Substitutions in a minibinder against a Pseudomonas EF-hand domain-containing protein

Target, an EF-hand domain-containing protein from Pseudomonas: MSLDNVSLALLLSQNLQRFSDPETPGFITSDFLMVIVKGQGGNKFTQADQALALEILSRNEFLSTIDLDSNNQRDGKIDLNDIHRYIDSL

Starting binder: SSSSESIETILKNLKILIEYGDINIETLALFYKYLKKLIKRNPGNEEAREVLKILLKILAEYLEEKKEEFYKSVKKVLSKEDFEELMKAIEKAR

Structure prediction before any mutation:
Amino acid sequence: MSLDNVSLALLLSQNLQRFSDPETPGFITSDFLMVIVKGQGGNKFTQADQALALEILSRNEFLSTIDLDSNNQRDGKIDLNDIHRYIDSL
Amino acid sequence: SSSSESIETILKNLKILIEYGDINIETLALFYKYLKKLIKRNPGNEEAREVLKILLKILAEYLEEKKEEFYKSVKKVLSKEDFEELMKAIEKAR
């Protein structure tokens, strides 16, 4: 576990569209991250993608922090605004 | 709270992220936003300034090659004030 939370947030931004849950476009969800980890996203995700998804899922404190909307409410989804807000809070 | 969150660790990982390349322009703008805050809080950190120098060169190359995409995408991430500061910094770094 060598990645810091800032680098992880930037990697979320980099992969936002590819990692977005098809049922909620523009949002990364824990459910879809698990799909990636289990190799159930088809052949469009590499082993590196699976490792990144697992790293995100393994960090409960990071997920709790970044999954806040502008009203400090967690909605279980991460979008570009959540990532921006996280970076601004640092 | 995690030991992986030290400024030294963060900067090491950010340099690796830049080195692997192909980072989209929106993510590069976020990178700049964070690094600017880091340097403001840690003005004597020479490693942070070195990472910023590398980032500004990458941003300057992007601006030269894809000017309209740069303006459109970076303005989505940066405030007007931060965007103007970035443009000044790019001119100094060229």

All structures and effects on binding described here are computed predictions, not measurements.

1. The first mutant is Leu17→Thr/Lys33→Ser. Binder Leu17, in helix 1, rests on target Leu10 and Leu11, while Lys33, in helix 2, forms a salt bridge with target Asp88. With these substitutions, predicted binding goes down sharply. Thr17 only grazes Leu11, and Ser33 scarcely reaches Asp88. Lost hydrophobic contact, lost charge pairing or both may be responsible.

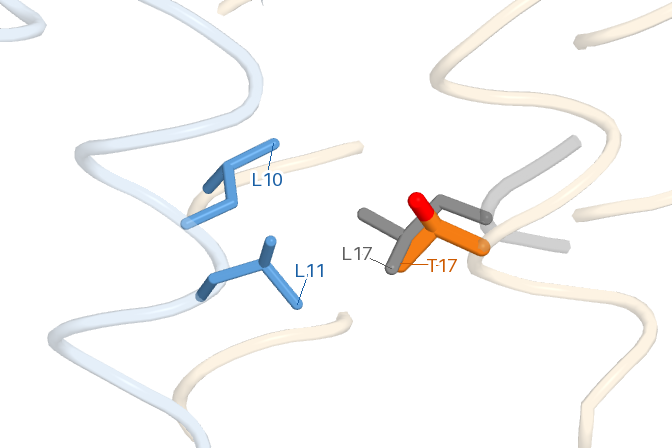
Leu17→Thr beside target Leu10 and Leu11, with the old side chain gray, the new one orange and target residues blue. The close-ups each come from a single predicted structure, whose polar contacts are dashed; the discussion ignores those that don't recur across predictions.

2. Leu17→Tyr/Arg41→Gln changes the same leucine and a helix 2 arginine that hydrogen-bonds to the backbone of target Leu90. Given this pair, the model expects greatly diminished binding. It cannot place the mutant reliably, so no new contacts explain the result. The starting binder remains the working design.

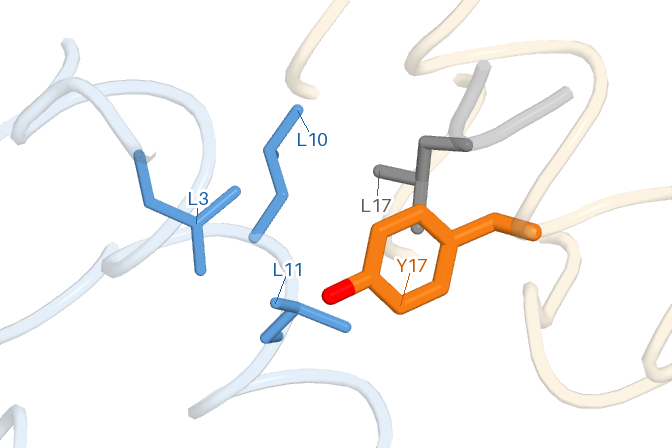
Leu17→Tyr, laid onto the earlier pose, with target Leu3, Leu10 and Leu11.

3. In Thr9→Leu/Val77→Tyr, the helix 1 threonine lies just within reach of target Ser2 and Asp4, and the helix 4 valine brushes target His84. Predicted affinity improves, and this mutant becomes the working design. Leu9 remains peripheral, but Tyr77 lies against target Leu80 and His84, and binder Glu26 and Leu30 gain contacts. The larger ring plausibly covers more of the target's last helix, although neither substitution is tested alone.

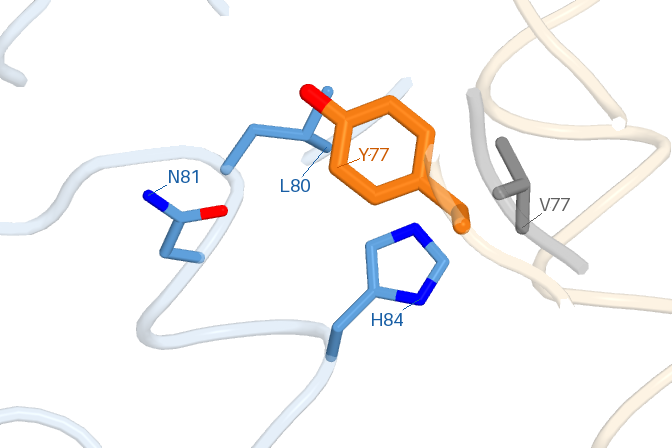
Val77→Tyr with target Leu80, Asn81 and His84.

4. Lys37→Ile replaces a helix 2 lysine that hydrogen-bonds to the backbone of target Asp88 and Leu90. The mutant is predicted to bind more loosely than the working design. Ile37 meets target Ile87 and Leu90 but cannot donate a side-chain hydrogen bond. The backbone oxygens at this end of the target chain probably suit an amine better.

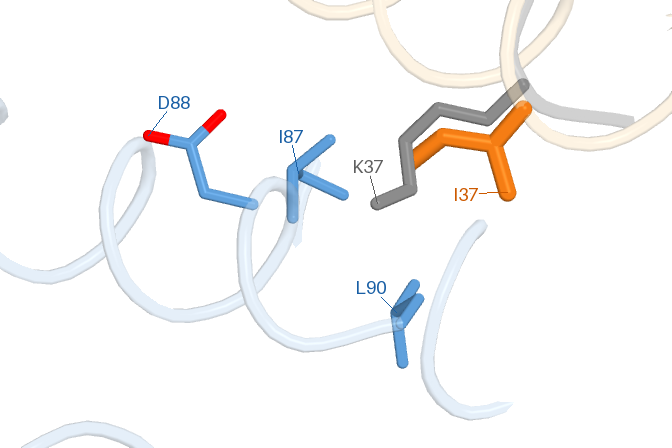
Lys37→Ile with target Ile87, Asp88 and Leu90.

5. Asn24→Asp alters a loop residue whose side chain and backbone both hydrogen-bond to target Gln14. If it is applied, binding is expected to go down. Asp24 stays against Gln14 and keeps its own backbone bond, but its side-chain bonds disappear. The likely cause is that a carboxylate, unlike an amide, cannot donate to the target's carbonyl oxygens.

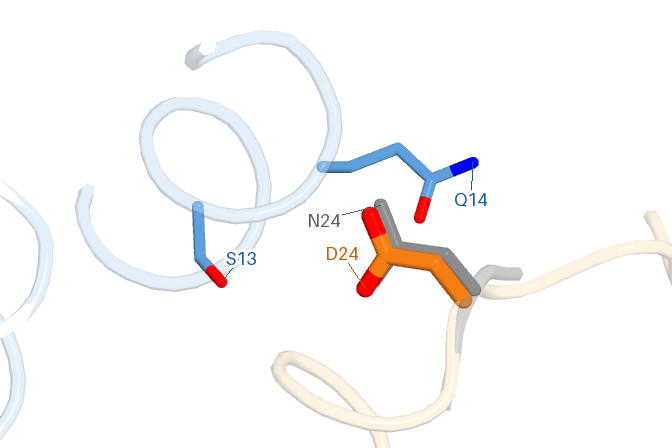
Asn24→Asp with target Ser13 and Gln14.

6. Leu14→Tyr enlarges a helix 1 residue that lightly touches target Ser7 and Leu10. The model expects diminished binding. Tyr14 presses against both and hydrogen-bonds to target Asp4 and Ser7, but binder Asn13 loses its bonds to target Ser2 and Asp4, and Leu17 leaves target Leu10. The ring seems to gain its contacts at its neighbors' expense.

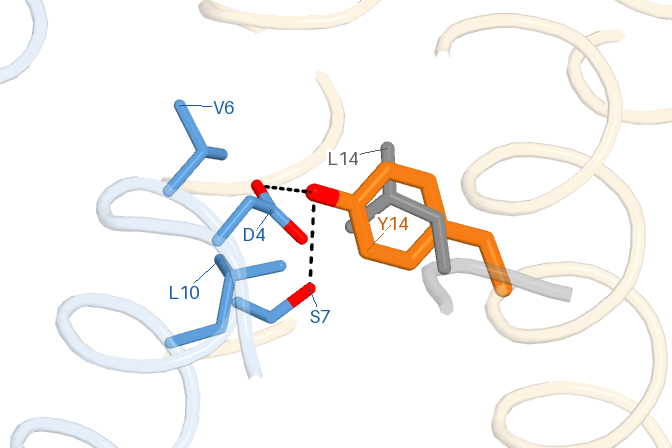
Leu14→Tyr with target Asp4, Val6, Ser7 and Leu10.

7. Glu5→Asp shortens a residue in the binder's N-terminal loop that has no persistent target contact in the working design. Predicted affinity is essentially maintained, and Glu5 is kept. Asp5 hydrogen-bonds to the backbone of target Asn5 but sits against the like-charged target Asp4, and these effects may cancel.

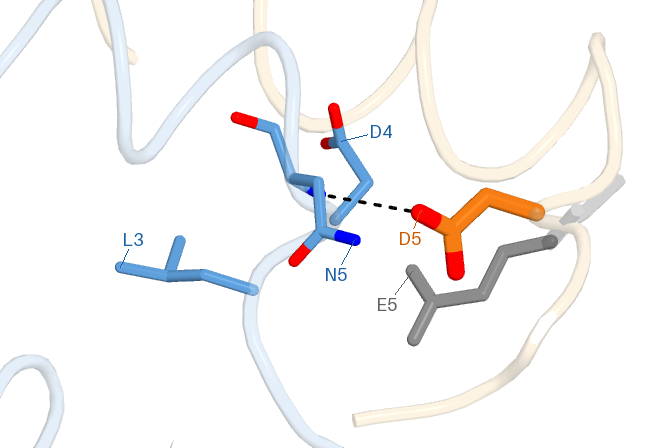
Glu5→Asp with target Leu3, Asp4 and Asn5.

8. Ser1→Arg changes the binder's first residue, which has no lasting contact with the target. This mutant is likely looser than the working design, according to the prediction. Arg1 finds no stable partner either, so the contacts do not explain the decline.

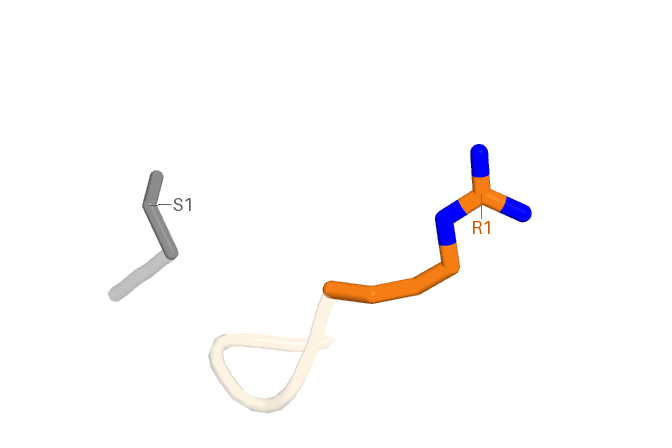
Ser1→Arg, with the old binder laid onto the new pose and no target residue near enough to draw.

9. Thr27→Phe replaces a helix 2 residue that nestles among target Leu10, Ser13 and Gln14, hydrogen-bonding to Ser13 and the Gln14 backbone. With this substitution, predicted binding falls steeply. Phe27 still touches Leu10 and Gln14, but the hydroxyl's bonds are gone, and binder Asn24 loses a bond to Gln14. This site appears to need a small polar side chain.

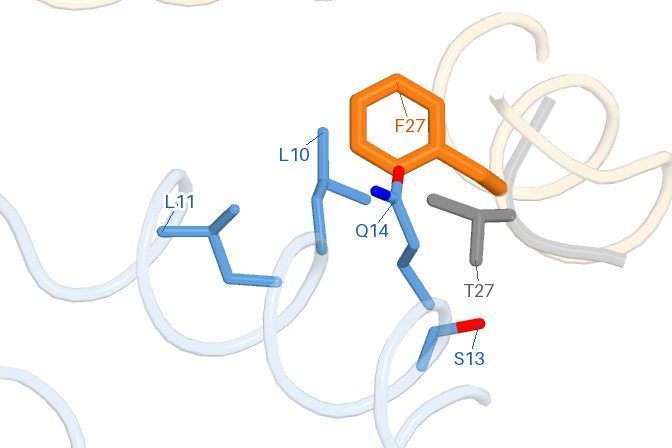
Thr27→Phe with target Leu10, Leu11, Ser13 and Gln14.

10. Glu26→Gly/Tyr34→Phe alters helix 2, where Glu26 leans on target Leu80 and Tyr34 on target Val6, Ile87 and Leu90. The model expects much weaker binding. Gly26 offers no steady contact, Phe34 loses Ile87, and binder Leu30 and Lys33 lose contacts along the target's last helix. Glycine may destabilize helix 2, though the missing hydroxyl could also matter.

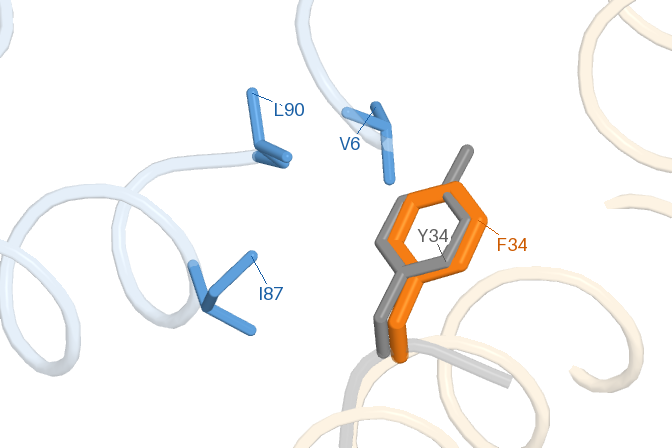
Tyr34→Phe with target Val6, Ile87 and Leu90.

11. Glu5→Lys/Phe31→Ile reverses the charge of the unengaged loop residue and replaces a helix 2 ring that contacts target Leu10. Predicted affinity is about unchanged, and the pair is not adopted. Lys5 remains unengaged and Ile31 still meets Leu10, suggesting that an aliphatic side chain can serve there.

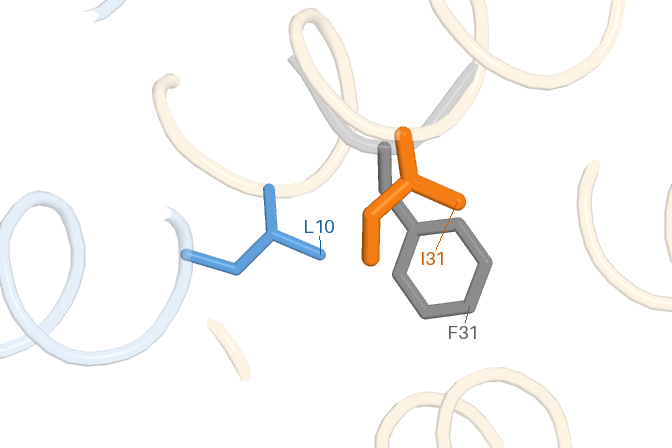
Phe31→Ile with target Leu10.

12. Leu30→Phe enlarges a helix 2 residue seated among target Leu10, Ile83, His84 and Ile87. The mutant is predicted to be far looser than the working design and has no reliable docked arrangement. Crowding between the two target helices by the rigid ring is plausible, but no contacts are available to confirm it.

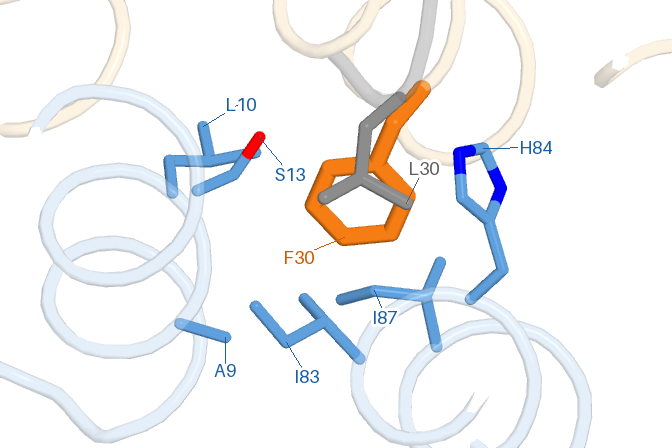
Leu30→Phe, laid onto the earlier pose, with target Leu10, Ile83, His84 and Ile87 among the surrounding residues.

13. Asn24→Leu returns to the loop amide that hydrogen-bonds to target Gln14. If it is applied, binding is expected to drop markedly. Like aspartate, leucine keeps the backbone bond and the packing but loses the side-chain bonds; binder Asn13 also releases target Ser2 and Asp4. Both replacements point to a need for the amide's donor group.

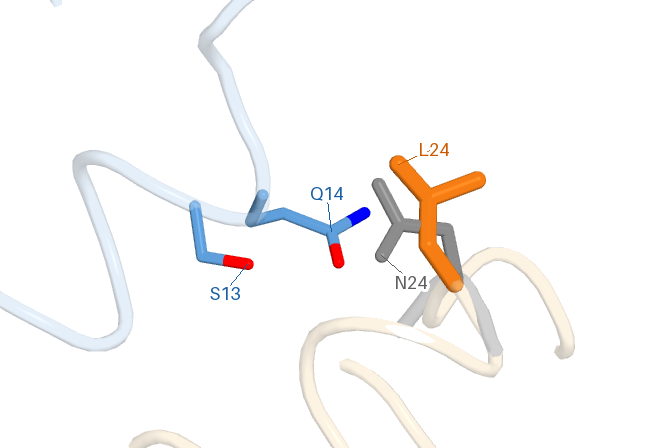
Asn24→Leu with target Ser13 and Gln14.

14. Asn13→Met replaces the helix 1 amide that hydrogen-bonds to target Asp4 and the backbone of target Ser2. The model expects greatly diminished binding. Met13 lies instead against target Ser7, Leu10 and Leu11, while binder Leu17 loses Leu10. Hydrophobic contact apparently cannot replace the polar anchor on the target's N-terminal loop.

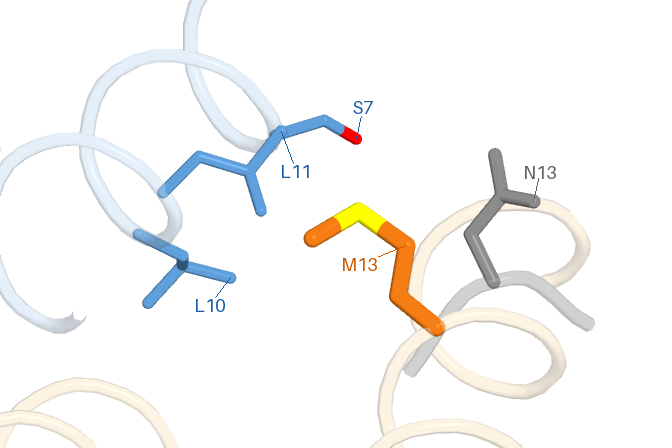
Asn13→Met with target Ser7, Leu10 and Leu11, the old binder laid onto the new pose.

15. Arg41→Ile/Tyr77→Leu removes the arginine bonded to the backbone of target Leu90 and the ring covering target Leu80 and His84. Predicted affinity worsens considerably. Ile41 makes no sustained contact, and Leu77 retains only His84. Either loss could account for the result.

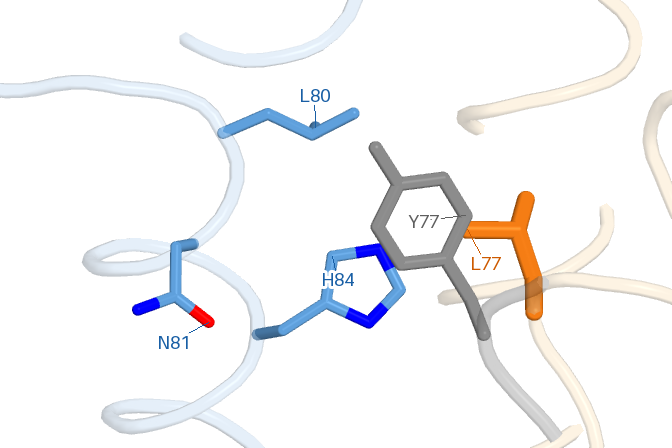
Tyr77→Leu with target Leu80, Asn81 and His84.

16. Ser2→Asn/Ile23→Glu changes two loop residues, which skim target Asn5 and Gln14, respectively. The prediction is for much looser binding than in the working design. Neither new residue holds a contact, binder Asn13 shifts from target Ser2 and Asp4 to Ser7, and binder Asn24 loses its backbone bond to Gln14. The interface seems to slip, though the responsible substitution is uncertain.

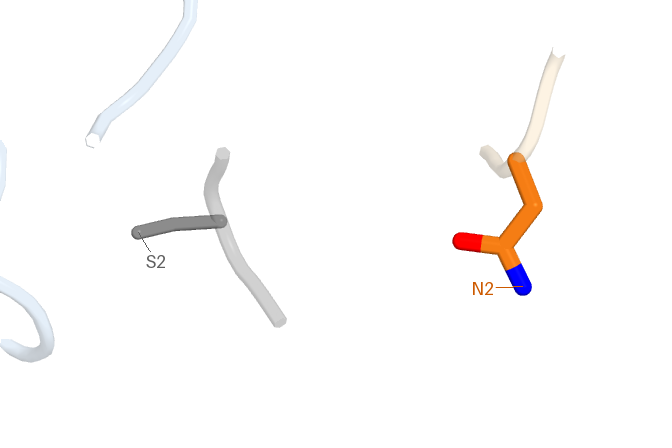
Ser2→Asn, with the old binder laid onto the new pose and no target residue near enough to draw.

17. Ile23→Leu changes only the branching of the loop residue that skims target Gln14. With this substitution, predicted binding goes up, and the mutant becomes the working design. Leu23 settles against Gln14, perhaps because branching farther from the backbone gives it a better fit. Binder Glu5 also engages target Asn5 and forms a salt bridge with target Arg59.

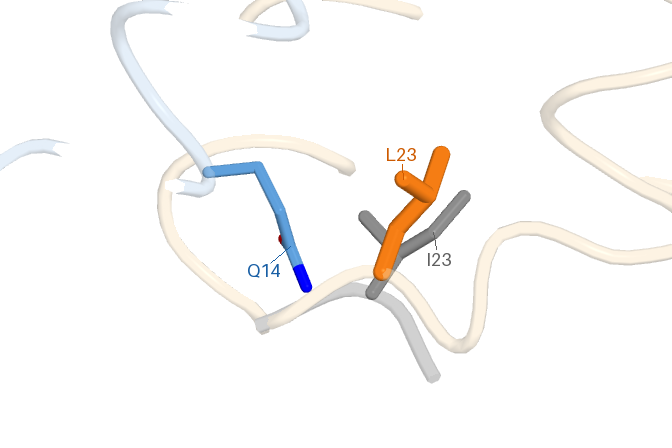
Ile23→Leu with target Gln14.

18. Leu14→Ile makes the reverse exchange in helix 1, where the leucine has only slight contact with target Val6, Ser7 and Leu10. The model expects substantially diminished binding. Ile14 rests on Leu10, but binder Glu5 loses its salt bridge to target Arg59, and Leu9 leaves target Ser2. As with tyrosine, a different shape here may disturb how helix 1 sits.

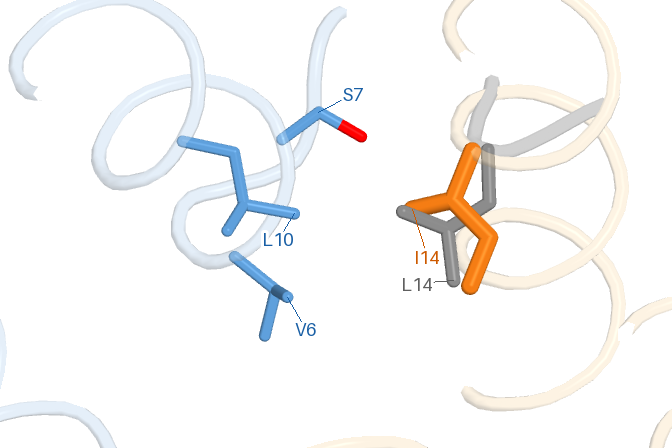
Leu14→Ile with target Val6, Ser7 and Leu10.

19. Leu17→Met/Gly21→Met replaces the leucine lying on target Ser7, Leu10 and Leu11 and a loop glycine at the fringe of target Gln14. Predicted affinity is roughly maintained, and the pair is not adopted. Met17 preserves the leucine's contacts and Met21 reaches Leu11. Small losses at binder Leu9 and Thr27 may offset that addition.

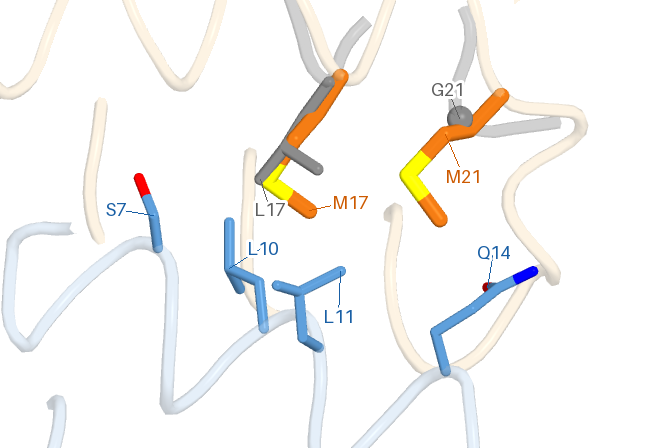
Leu17→Met/Gly21→Met with target Ser7, Leu10, Leu11 and Gln14.

The best design is mutant 17, which carries Thr9→Leu/Ile23→Leu/Val77→Tyr. It has a confidently modelled interface and is predicted to bind better than the starting binder.

Final binder: SSSSESIELILKNLKILIEYGDLNIETLALFYKYLKKLIKRNPGNEEAREVLKILLKILAEYLEEKKEEFYKSVKKYLSKEDFEELMKAIEKAR

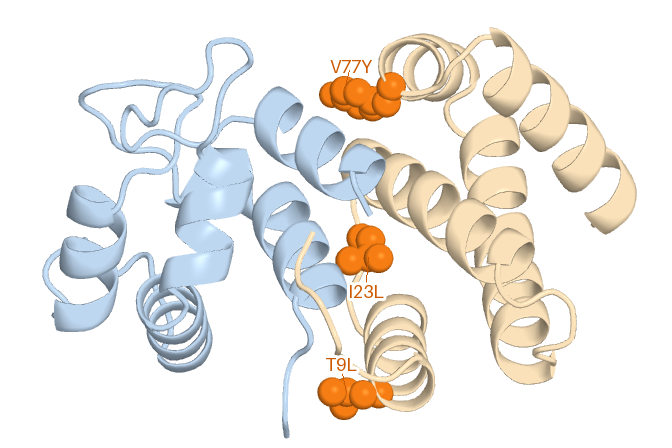
The final complex, with the target pale blue, the binder pale orange and side chains that differ from the start as orange spheres.

The predictions favor a closely fitted hydrophobic center bordered by hydrogen-bond donors. Binder Leu17, Leu30, Phe31 and Tyr34 cover the target's patch of Val6, Leu10, Leu11, Ile83, Ile87 and Leu90, and Tyr77 extends the coverage to target Leu80 and His84. Leucine is preferred at binder positions 14, 23 and 30, while methionine at 17 and isoleucine at 31 appear tolerated in paired mutants.

At the edges, the predictions favor an amide at binder position 13 for target Ser2 and Asp4, an amide at 24 and a small hydroxyl side chain at 27 for target Ser13 and Gln14, and lysine at 37 for the target's C-terminal backbone. Lys33 adds a salt bridge to target Asp88, though it is never varied alone. They disfavor aromatic rings at binder positions 14, 27 and 30, isoleucine at 14, and any trade of the donors at 13, 24, 27 or 37 for hydrophobic contact.